# A nanobody against an NlpC/P60 domain

The surface this nanobody covers on the NlpC/P60 domain-containing protein of *Pseudoclavibacter endophyticus* spans one side of a helix, the neighboring strands and several loops. It mixes aromatic and small aliphatic side chains with polar ones. Every structure and effect described here is computed, and none has been confirmed by experiment.

Target sequence: MMGGGAGWACDEFTQAVYAQAGISLPRGVSAQAAGGTQTSNPQVGDLVVFSGHIGIYAGGNMMWDNPGYASSYVGWQNVYRSMDVIPGGYYFVTYR

Starting nanobody: EVQLVESGGGLVQAGGSLRLSCVASGIDISGHFLAWYRQPPGNERDWVATIFRDSTGYADSVKGRFTVSRDNAKNTLYLQMNSLEPEDTATYYCWDFANRIWGQGTLVTVSS

Backbone model:
């Protein structure tokens, strides 16, 4: 994906996508997580939250995210990757 | 009422092409985060392609063969499928993030 927060990664991607649904997410992983409801039964499009990272659940064990500064990605990214690539576990948050 | 309706599926020989359409009603999909998924027989629904604003993304298995596009005037999402393989056999669904809705699907069968 092109556009958006060069040098700002994961939370800017989720912010831009969620704006499509009329949901104005704040900056910050913790702030975005706190604004929703934790769920053990995610649907495609819910947030997946890690320590210091956030993405959009894509089904199965997969997400869409912007990996940010820690990668060679530049600009807006539509990266489809396993949620297991980020250590420390994860949980889901819904804004539904 | 918001609906997504897929069409264009059918039986095609390996190496062939099909174009799928997903017509939206009740919403304007311009710029939306939209996706194509597919569900092979007896398997889970797998991501195929995404379009968001001017950007697209593809599953590795379809890269170079499939193209997602959008016609805002027709409020329609497309999936152009070229060089089809038997492994592409599946029911194809479109999905809209903004409303969290799926279409009902269109079946693609690729024979060897």
């Amino acid at each position: 994906m092109m556009g958006g927060g060069a040098g700002w990664a994961c939370d800017e991607f989720t912010q831009a996508v969620y704006a499509q649904a009329g949901i104005s997410l704040p900056r910050g992983v913790s702030a975005q997580a706190a604004g929703g409801t934790q769920t053990s039964n995610p649907q495609v499009g819910d947030l997946v939250v890690f320590s210091g990272h956030i993405g959009i659940y894509a089904g199965g064990n997969m997400m869409w995210d912007n990996p940010g500064y820690a990668s060679s990605y530049v600009g807006w990214q539509n990266v489809y990757r396993s949620m297991d690539v980020i250590p420390g576990g994860y949980y889901f948050v819904t804004y539904r | 009422e918001v609906q997504l309706v897929e069409s264009g599926g059918g039986l095609v020989q390996a190496g062939g092409s099909l174009r799928l359409s997903c017509v939206a009603s009740g919403i304007d999909i311009s710029g939306h985060f939209l996706a194509w998924y597919r569900q092979p027989p007896g398997n889970e629904r797998d991501w195929v392609a995404t379009i968001f604003r001017d950007s697209t993304g593809y599953a590795d298995s379809v890269k170079g063969r499939f193209t997602v596009s959008r016609d805002n005037a027709k409020n329609t999402l497309y999936l152009q499928m070229n060089s089809l393989e038997p492994e592409d056999t599946a029911t194809y669904y479109c999905w809209d993030f903004a409303n969290r809705i799926w279409g009902q699907g269109t079946l693609v069968t690729v024979s060897s």

Numbering runs sequentially along each chain and follows no antibody scheme. Each variant is built on and compared with the parent sequence, the best design up to that point.

## CDR3 and CDR2 on the target surface

For the binder in complex with the target, W95E/F97D is predicted to be a strongly affinity-reducing change. In the parent sequence, CDR3 residue W95 lies against target V44, G45 and W64, while F97 covers target V17, Y18 and G45. The variant cannot be placed reliably, plausibly because carboxylates are costly to bury on such a nonpolar patch.

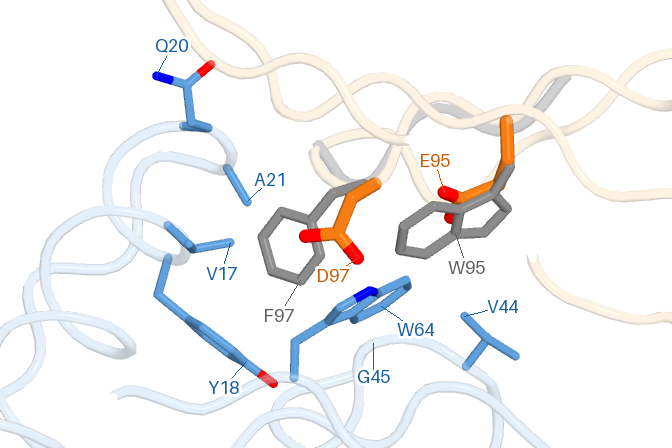
W95E/F97D laid onto the parent's pose near target V17, Y18, V44 and W64, with old side chains gray, new ones orange and target residues blue. These views use one predicted model apiece and draw its polar contacts as dashes; a bond that most other predictions lack is treated as absent in the text.

For S55Y, the predicted call is no real difference. The CDR2 serine only grazes target W76, and the tyrosine merely brushes target M2 and G5. The added ring seems to find little to rest on.

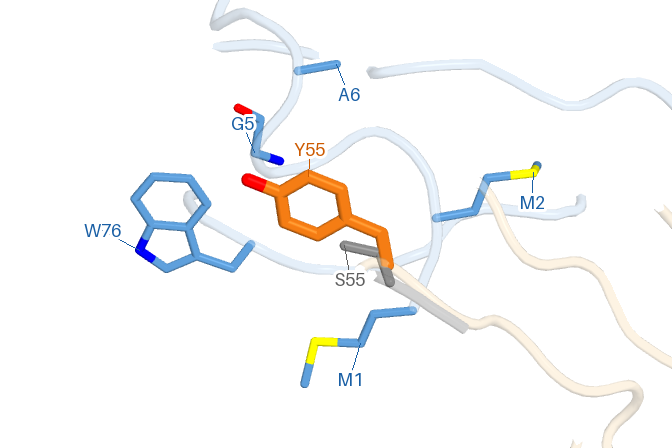
S55Y beside target M2, G5 and W76.

If F52R/S55F were made, binding would probably be compromised. Binder F52 lies between target W76 and the helix residues A16, V17 and Q20, whereas arginine keeps only W76. The new F55 also meets that tryptophan, but binder R100 loses its hydrogen bonds to target Y18 and G45. Giving up nonpolar cover on the helix is a likely cost.

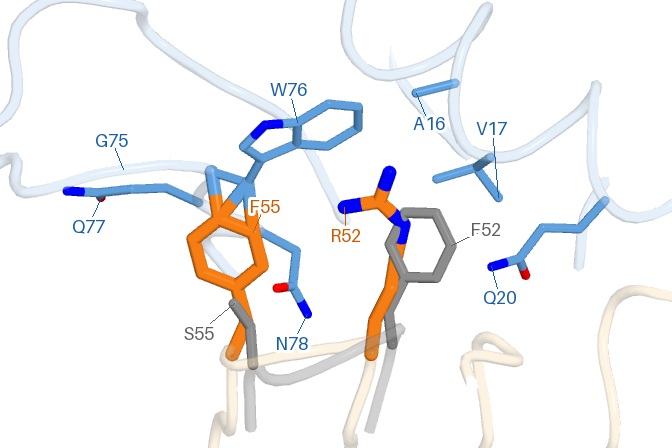
F52R/S55F with target A16, V17, Q20 and W76.

With R53G/S55N, binding is predicted to hold. Glycine gives up the arginine's faint contact with target A16 and W76, while the asparagine meets target W76 and hydrogen-bonds to the backbone of target M2. The pose shifts, bringing binder Y37 onto target V44 and breaking the hydrogen bonds from R100 to target Y18 and G45. Gains and losses may cancel.

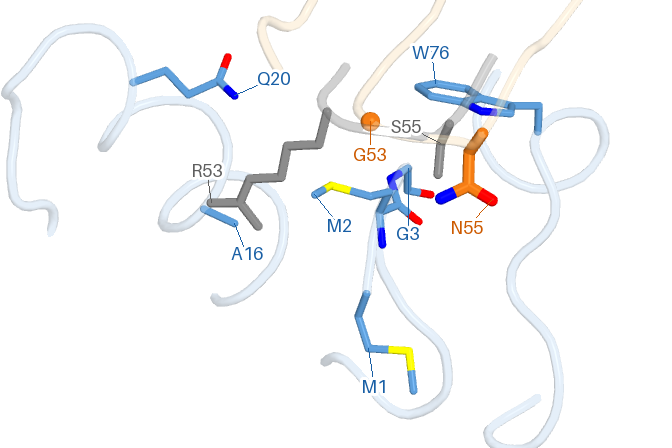
R53G/S55N near target M2, A16, Q20 and W76.

## The aromatic center and its rim

The binder carrying F52Q/W95F/R100Y is expected to underperform the parent sequence. Q52 retains only target W76, and the smaller F95 keeps target V44 but leaves G45 and W64. Y100 hydrogen-bonds to target Y18, G45 and D46, yet this apparently cannot offset the thinner nonpolar contact.

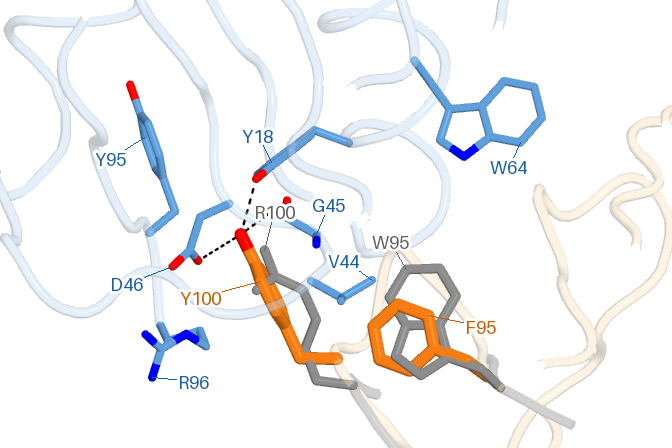
W95F and R100Y among target Y18, V44, G45, D46 and W64.

F33A/F52Y is modelled as a sharply affinity-reducing change. F33, in CDR1, normally bridges target V17 and W64, a gap that alanine is too short to span, and Y52 brings a hydroxyl to a largely nonpolar site. No dependable complex emerges, and either edit could be responsible.

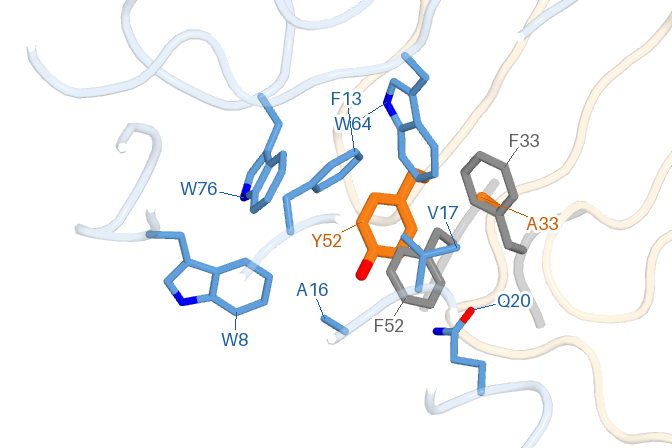
F33A/F52Y with target A16, V17, Q20, W64 and W76.

The computed call on T50W/A98W is much worse. Binder T50 only skims target W64 and N78, and its replacement reaches target V79. W98 extends the alanine's contact with target Q20 to A21, while binder G31 loses its backbone hydrogen bond to Q20. The large rings may disturb the fit even as they add contacts.

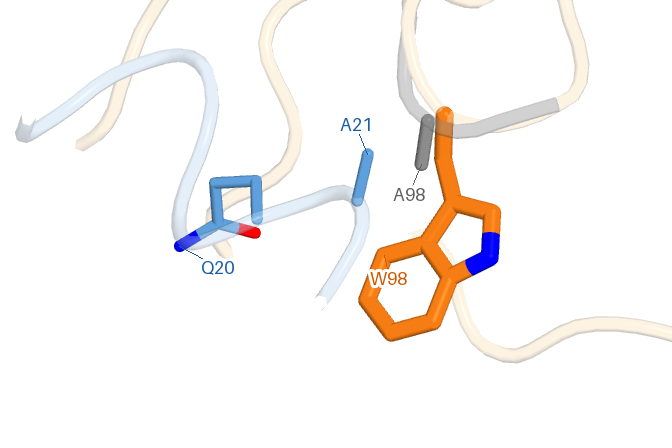
A98W against target Q20 and A21.

Making G31R/R100S would probably leave binding about where it is. R31 loses the glycine's backbone hydrogen bond to target Q20. S100 forfeits the hydrogen bonds to target Y18 and G45 and a salt bridge to target D46, but it also removes a positive charge from beside target R96. Relief of that repulsion may compensate, or these polar links may simply be worth little.

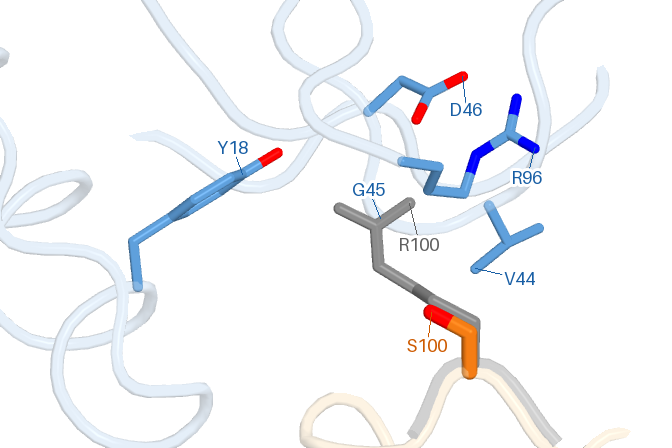
R100S near target Y18, G45, D46 and R96.

Under F97Y/A98Y, predicted binding worsens greatly, and the binder finds no trustworthy placement. F97 sits on target V17, Y18 and G45, where an added hydroxyl may lack room or a partner. Y98 also puts a large ring where only a methyl group meets target Q20, so crowding is possible at both positions.

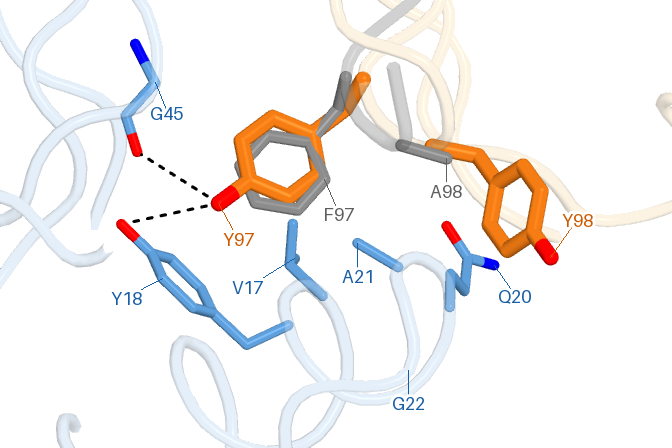
F97Y/A98Y with target V17, Y18, Q20, A21 and G45.

## CDR2 and the loop around target W76

The S55M/T56G binder is expected to roughly match the parent sequence. Methionine rests more fully on target W76 than serine does, and position 56 makes no lasting contact either way. Elsewhere, binder W102 leaves target V44 and R100 loses its bond to target Y18, perhaps offsetting any gain.

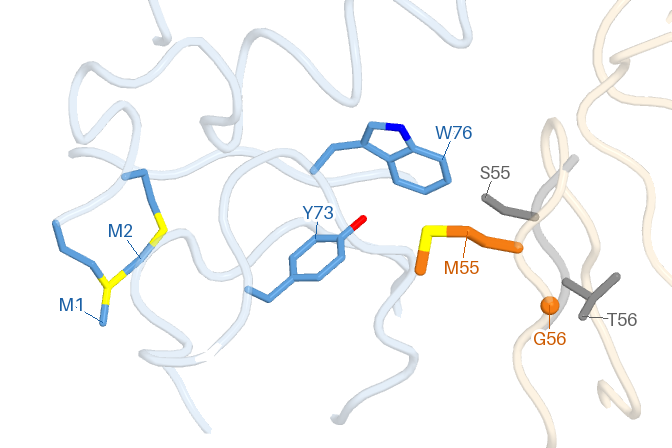
S55M/T56G near target M2, Y73 and W76.

L34M/F52L/S55N is predicted to be an affinity-enhancing change, and it becomes the parent sequence. Position 34 stays out of contact, and L52 touches target F13, V17 and Q20 only lightly, replacing the phenylalanine's broader contact. N55 now lies along target W76 and Q77 and hydrogen-bonds to the W76 backbone. That bond is an appealing explanation, but S55N also appeared in a neutral variant, and no edit here is isolated.

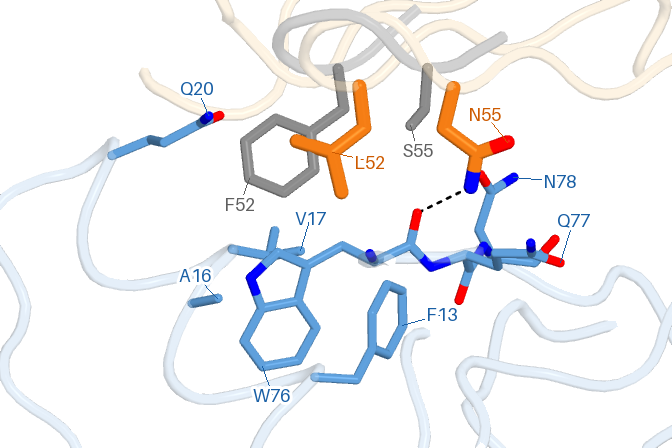
F52L and S55N with target F13, V17, Q20, W76 and Q77.

For R53Y/A98Y, the predicted call is worse. Binder position 53 trades target W76 for M2, and Y98 presses on target Q20 and A21, which the alanine only brushes. This is another unfavorable variant with a large ring at 98, suggesting limited room beside the helix, although Y53 may contribute.

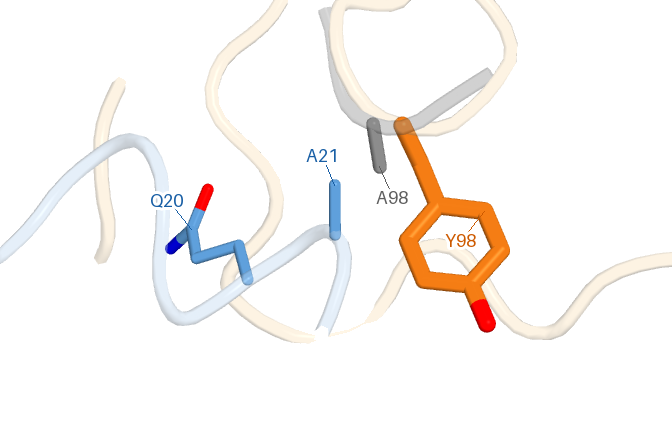
A98Y beside target Q20 and A21.

## CDR1 and CDR3 along the helix and strands

If F33L/T50V/F97Y were made, binding would probably be severely compromised. In the parent sequence, F33 contacts target V17, I56 and W64, and T50 hydrogen-bonds to target W64. Leucine shrinks the first contact surface, valine cannot form that bond, and tyrosine again adds a hydroxyl near target V17 and Y18. The complex is too uncertain to separate these effects.

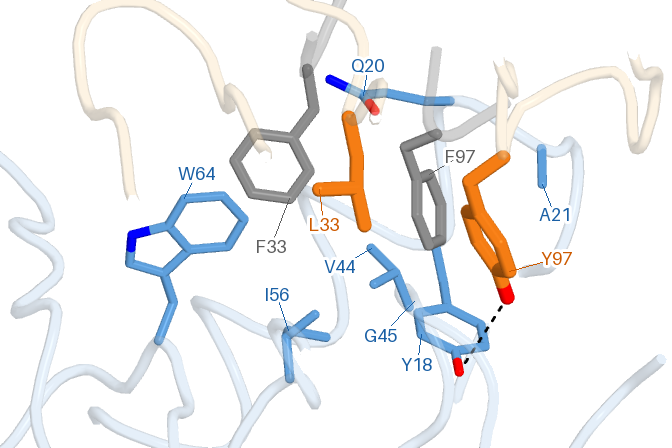
F33L and F97Y among target Y18, Q20, G45, I56 and W64.

With F97L/R100H, predicted binding improves, and both edits pass into the parent sequence. L97 keeps target Y18 and G45 but leaves V17, which binder L52 now contacts more fully, while A98 settles against target A21. H100 drops the arginine's hydrogen bonds and salt bridge and simply rests on target R96. A compact hydrophobe at 97 and a mostly neutral ring beside the target's positive charge may together allow a better fit.

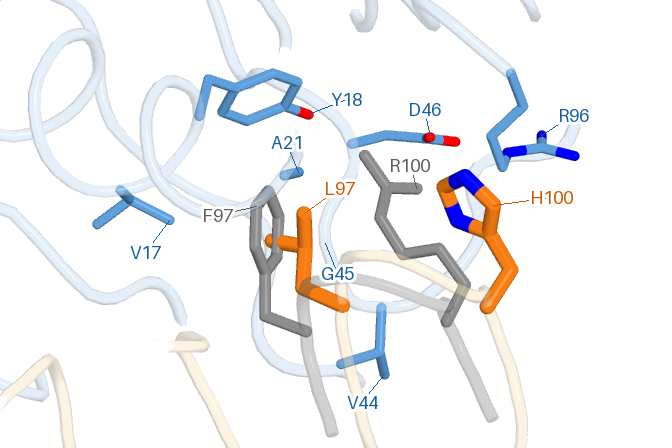
F97L/R100H with target V17, Y18, G45, D46 and R96.

The binder carrying H32K/H100S is expected to fall far short of the parent sequence. Position 32 grazes target Q20 before and after, and position 100 still meets target R96, so the contacts do not explain the drop. Serine at 100 was tolerated in an earlier background, which cautions against blaming it alone.

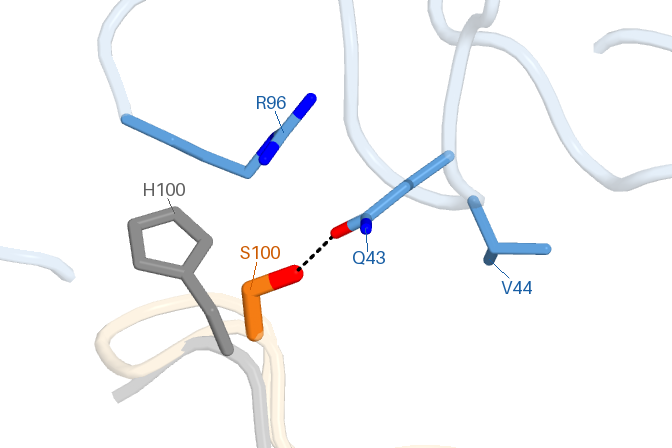
H100S near target Q43, V44 and R96.

## The edge around target Q20

R53L is modelled as an affinity-enhancing change and is carried into the parent sequence. Both side chains lie against target Q20, so the gain involves no new partner. Leucine may cover the glutamine's methylene groups without the cost of confining a long, charged arginine. Because the edit stands alone, the predicted benefit can be assigned to it.

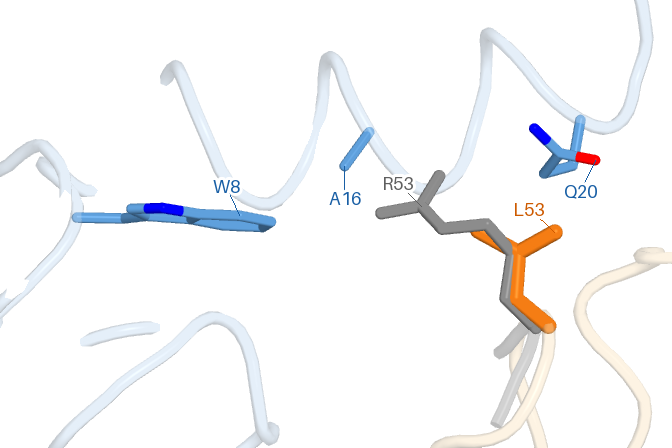
R53L with target W8, A16 and Q20.

The computed call on L53M/T56N is worse. Methionine keeps the contact with target Q20, while N56 loses the threonine's slight touch on target Q77. These small differences explain little, though a flexible methionine may fit less snugly than a branched leucine.

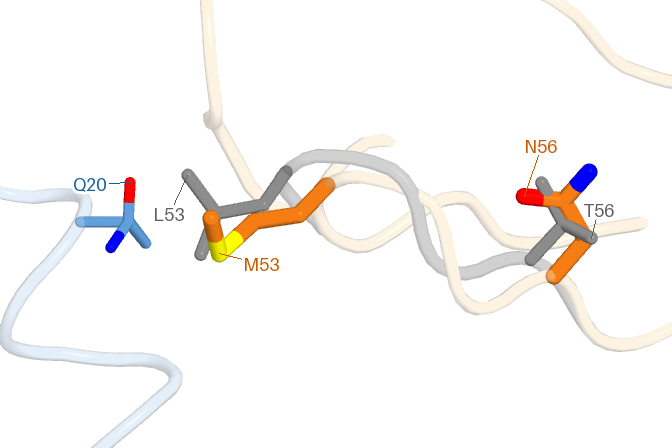
L53M/T56N near target Q20.

Making S30D/F33L would probably weaken binding greatly, and the variant yields no credible arrangement with the target. Aspartate adds a charge where serine just reaches target Q20, and leucine replaces the ring spanning target V17 and W64. Every variant lacking F33 has lost a reliable pose, which points to that ring, although each carries other edits too.

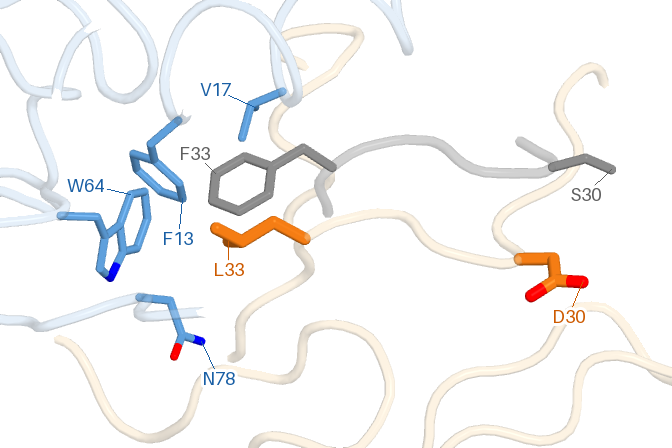
S30D/F33L with target F13, V17, W64 and N78.

## The interface as a whole

The best design overall carries L34M/F52L/R53L/S55N/F97L/R100H. It is predicted to bind far better than the starting nanobody, with a confidently modelled interface.

Final sequence: EVQLVESGGGLVQAGGSLRLSCVASGIDISGHFMAWYRQPPGNERDWVATILLDNTGYADSVKGRFTVSRDNAKNTLYLQMNSLEPEDTATYYCWDLANHIWGQGTLVTVSS

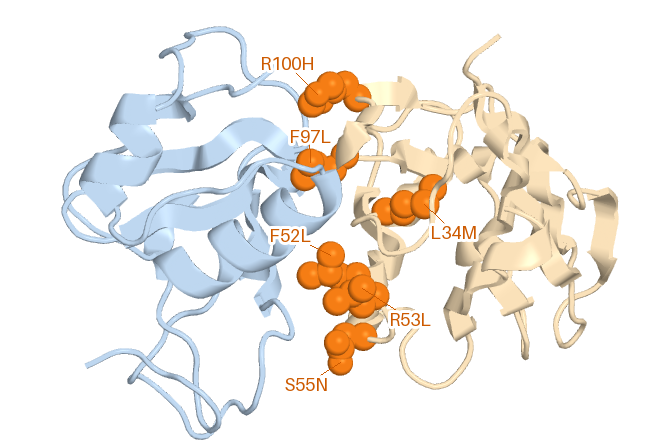
The final complex, with the target pale blue, the binder pale orange and side chains that differ from the start as orange spheres.

The predictions favor an aromatic center around target W64. Binder F33 bridges it to target V17, and W95 links it to target V44 and G45. Framework residues Y37, W47 and W102 complete this patch, with Y37 also hydrogen-bonding to the backbone of target A58, though none of them was varied.

Around that center, the predictions favor modest nonpolar side chains: leucine at binder position 52 between the target's helix and W76, at 53 against target Q20, and at 97 over target G45, with a small alanine at 98 beside target A21. At the rim, the favored design has asparagine at 55 on target W76 and histidine at 100 on target R96, and it needs no salt bridge to target D46.

Most of these preferences come from combined edits and remain inferences. They argue against shrinking binder F33 or W95, placing acids at 95 and 97, or putting arginine or glutamine at 52. They also disfavor tyrosine at 97 and large rings at 98.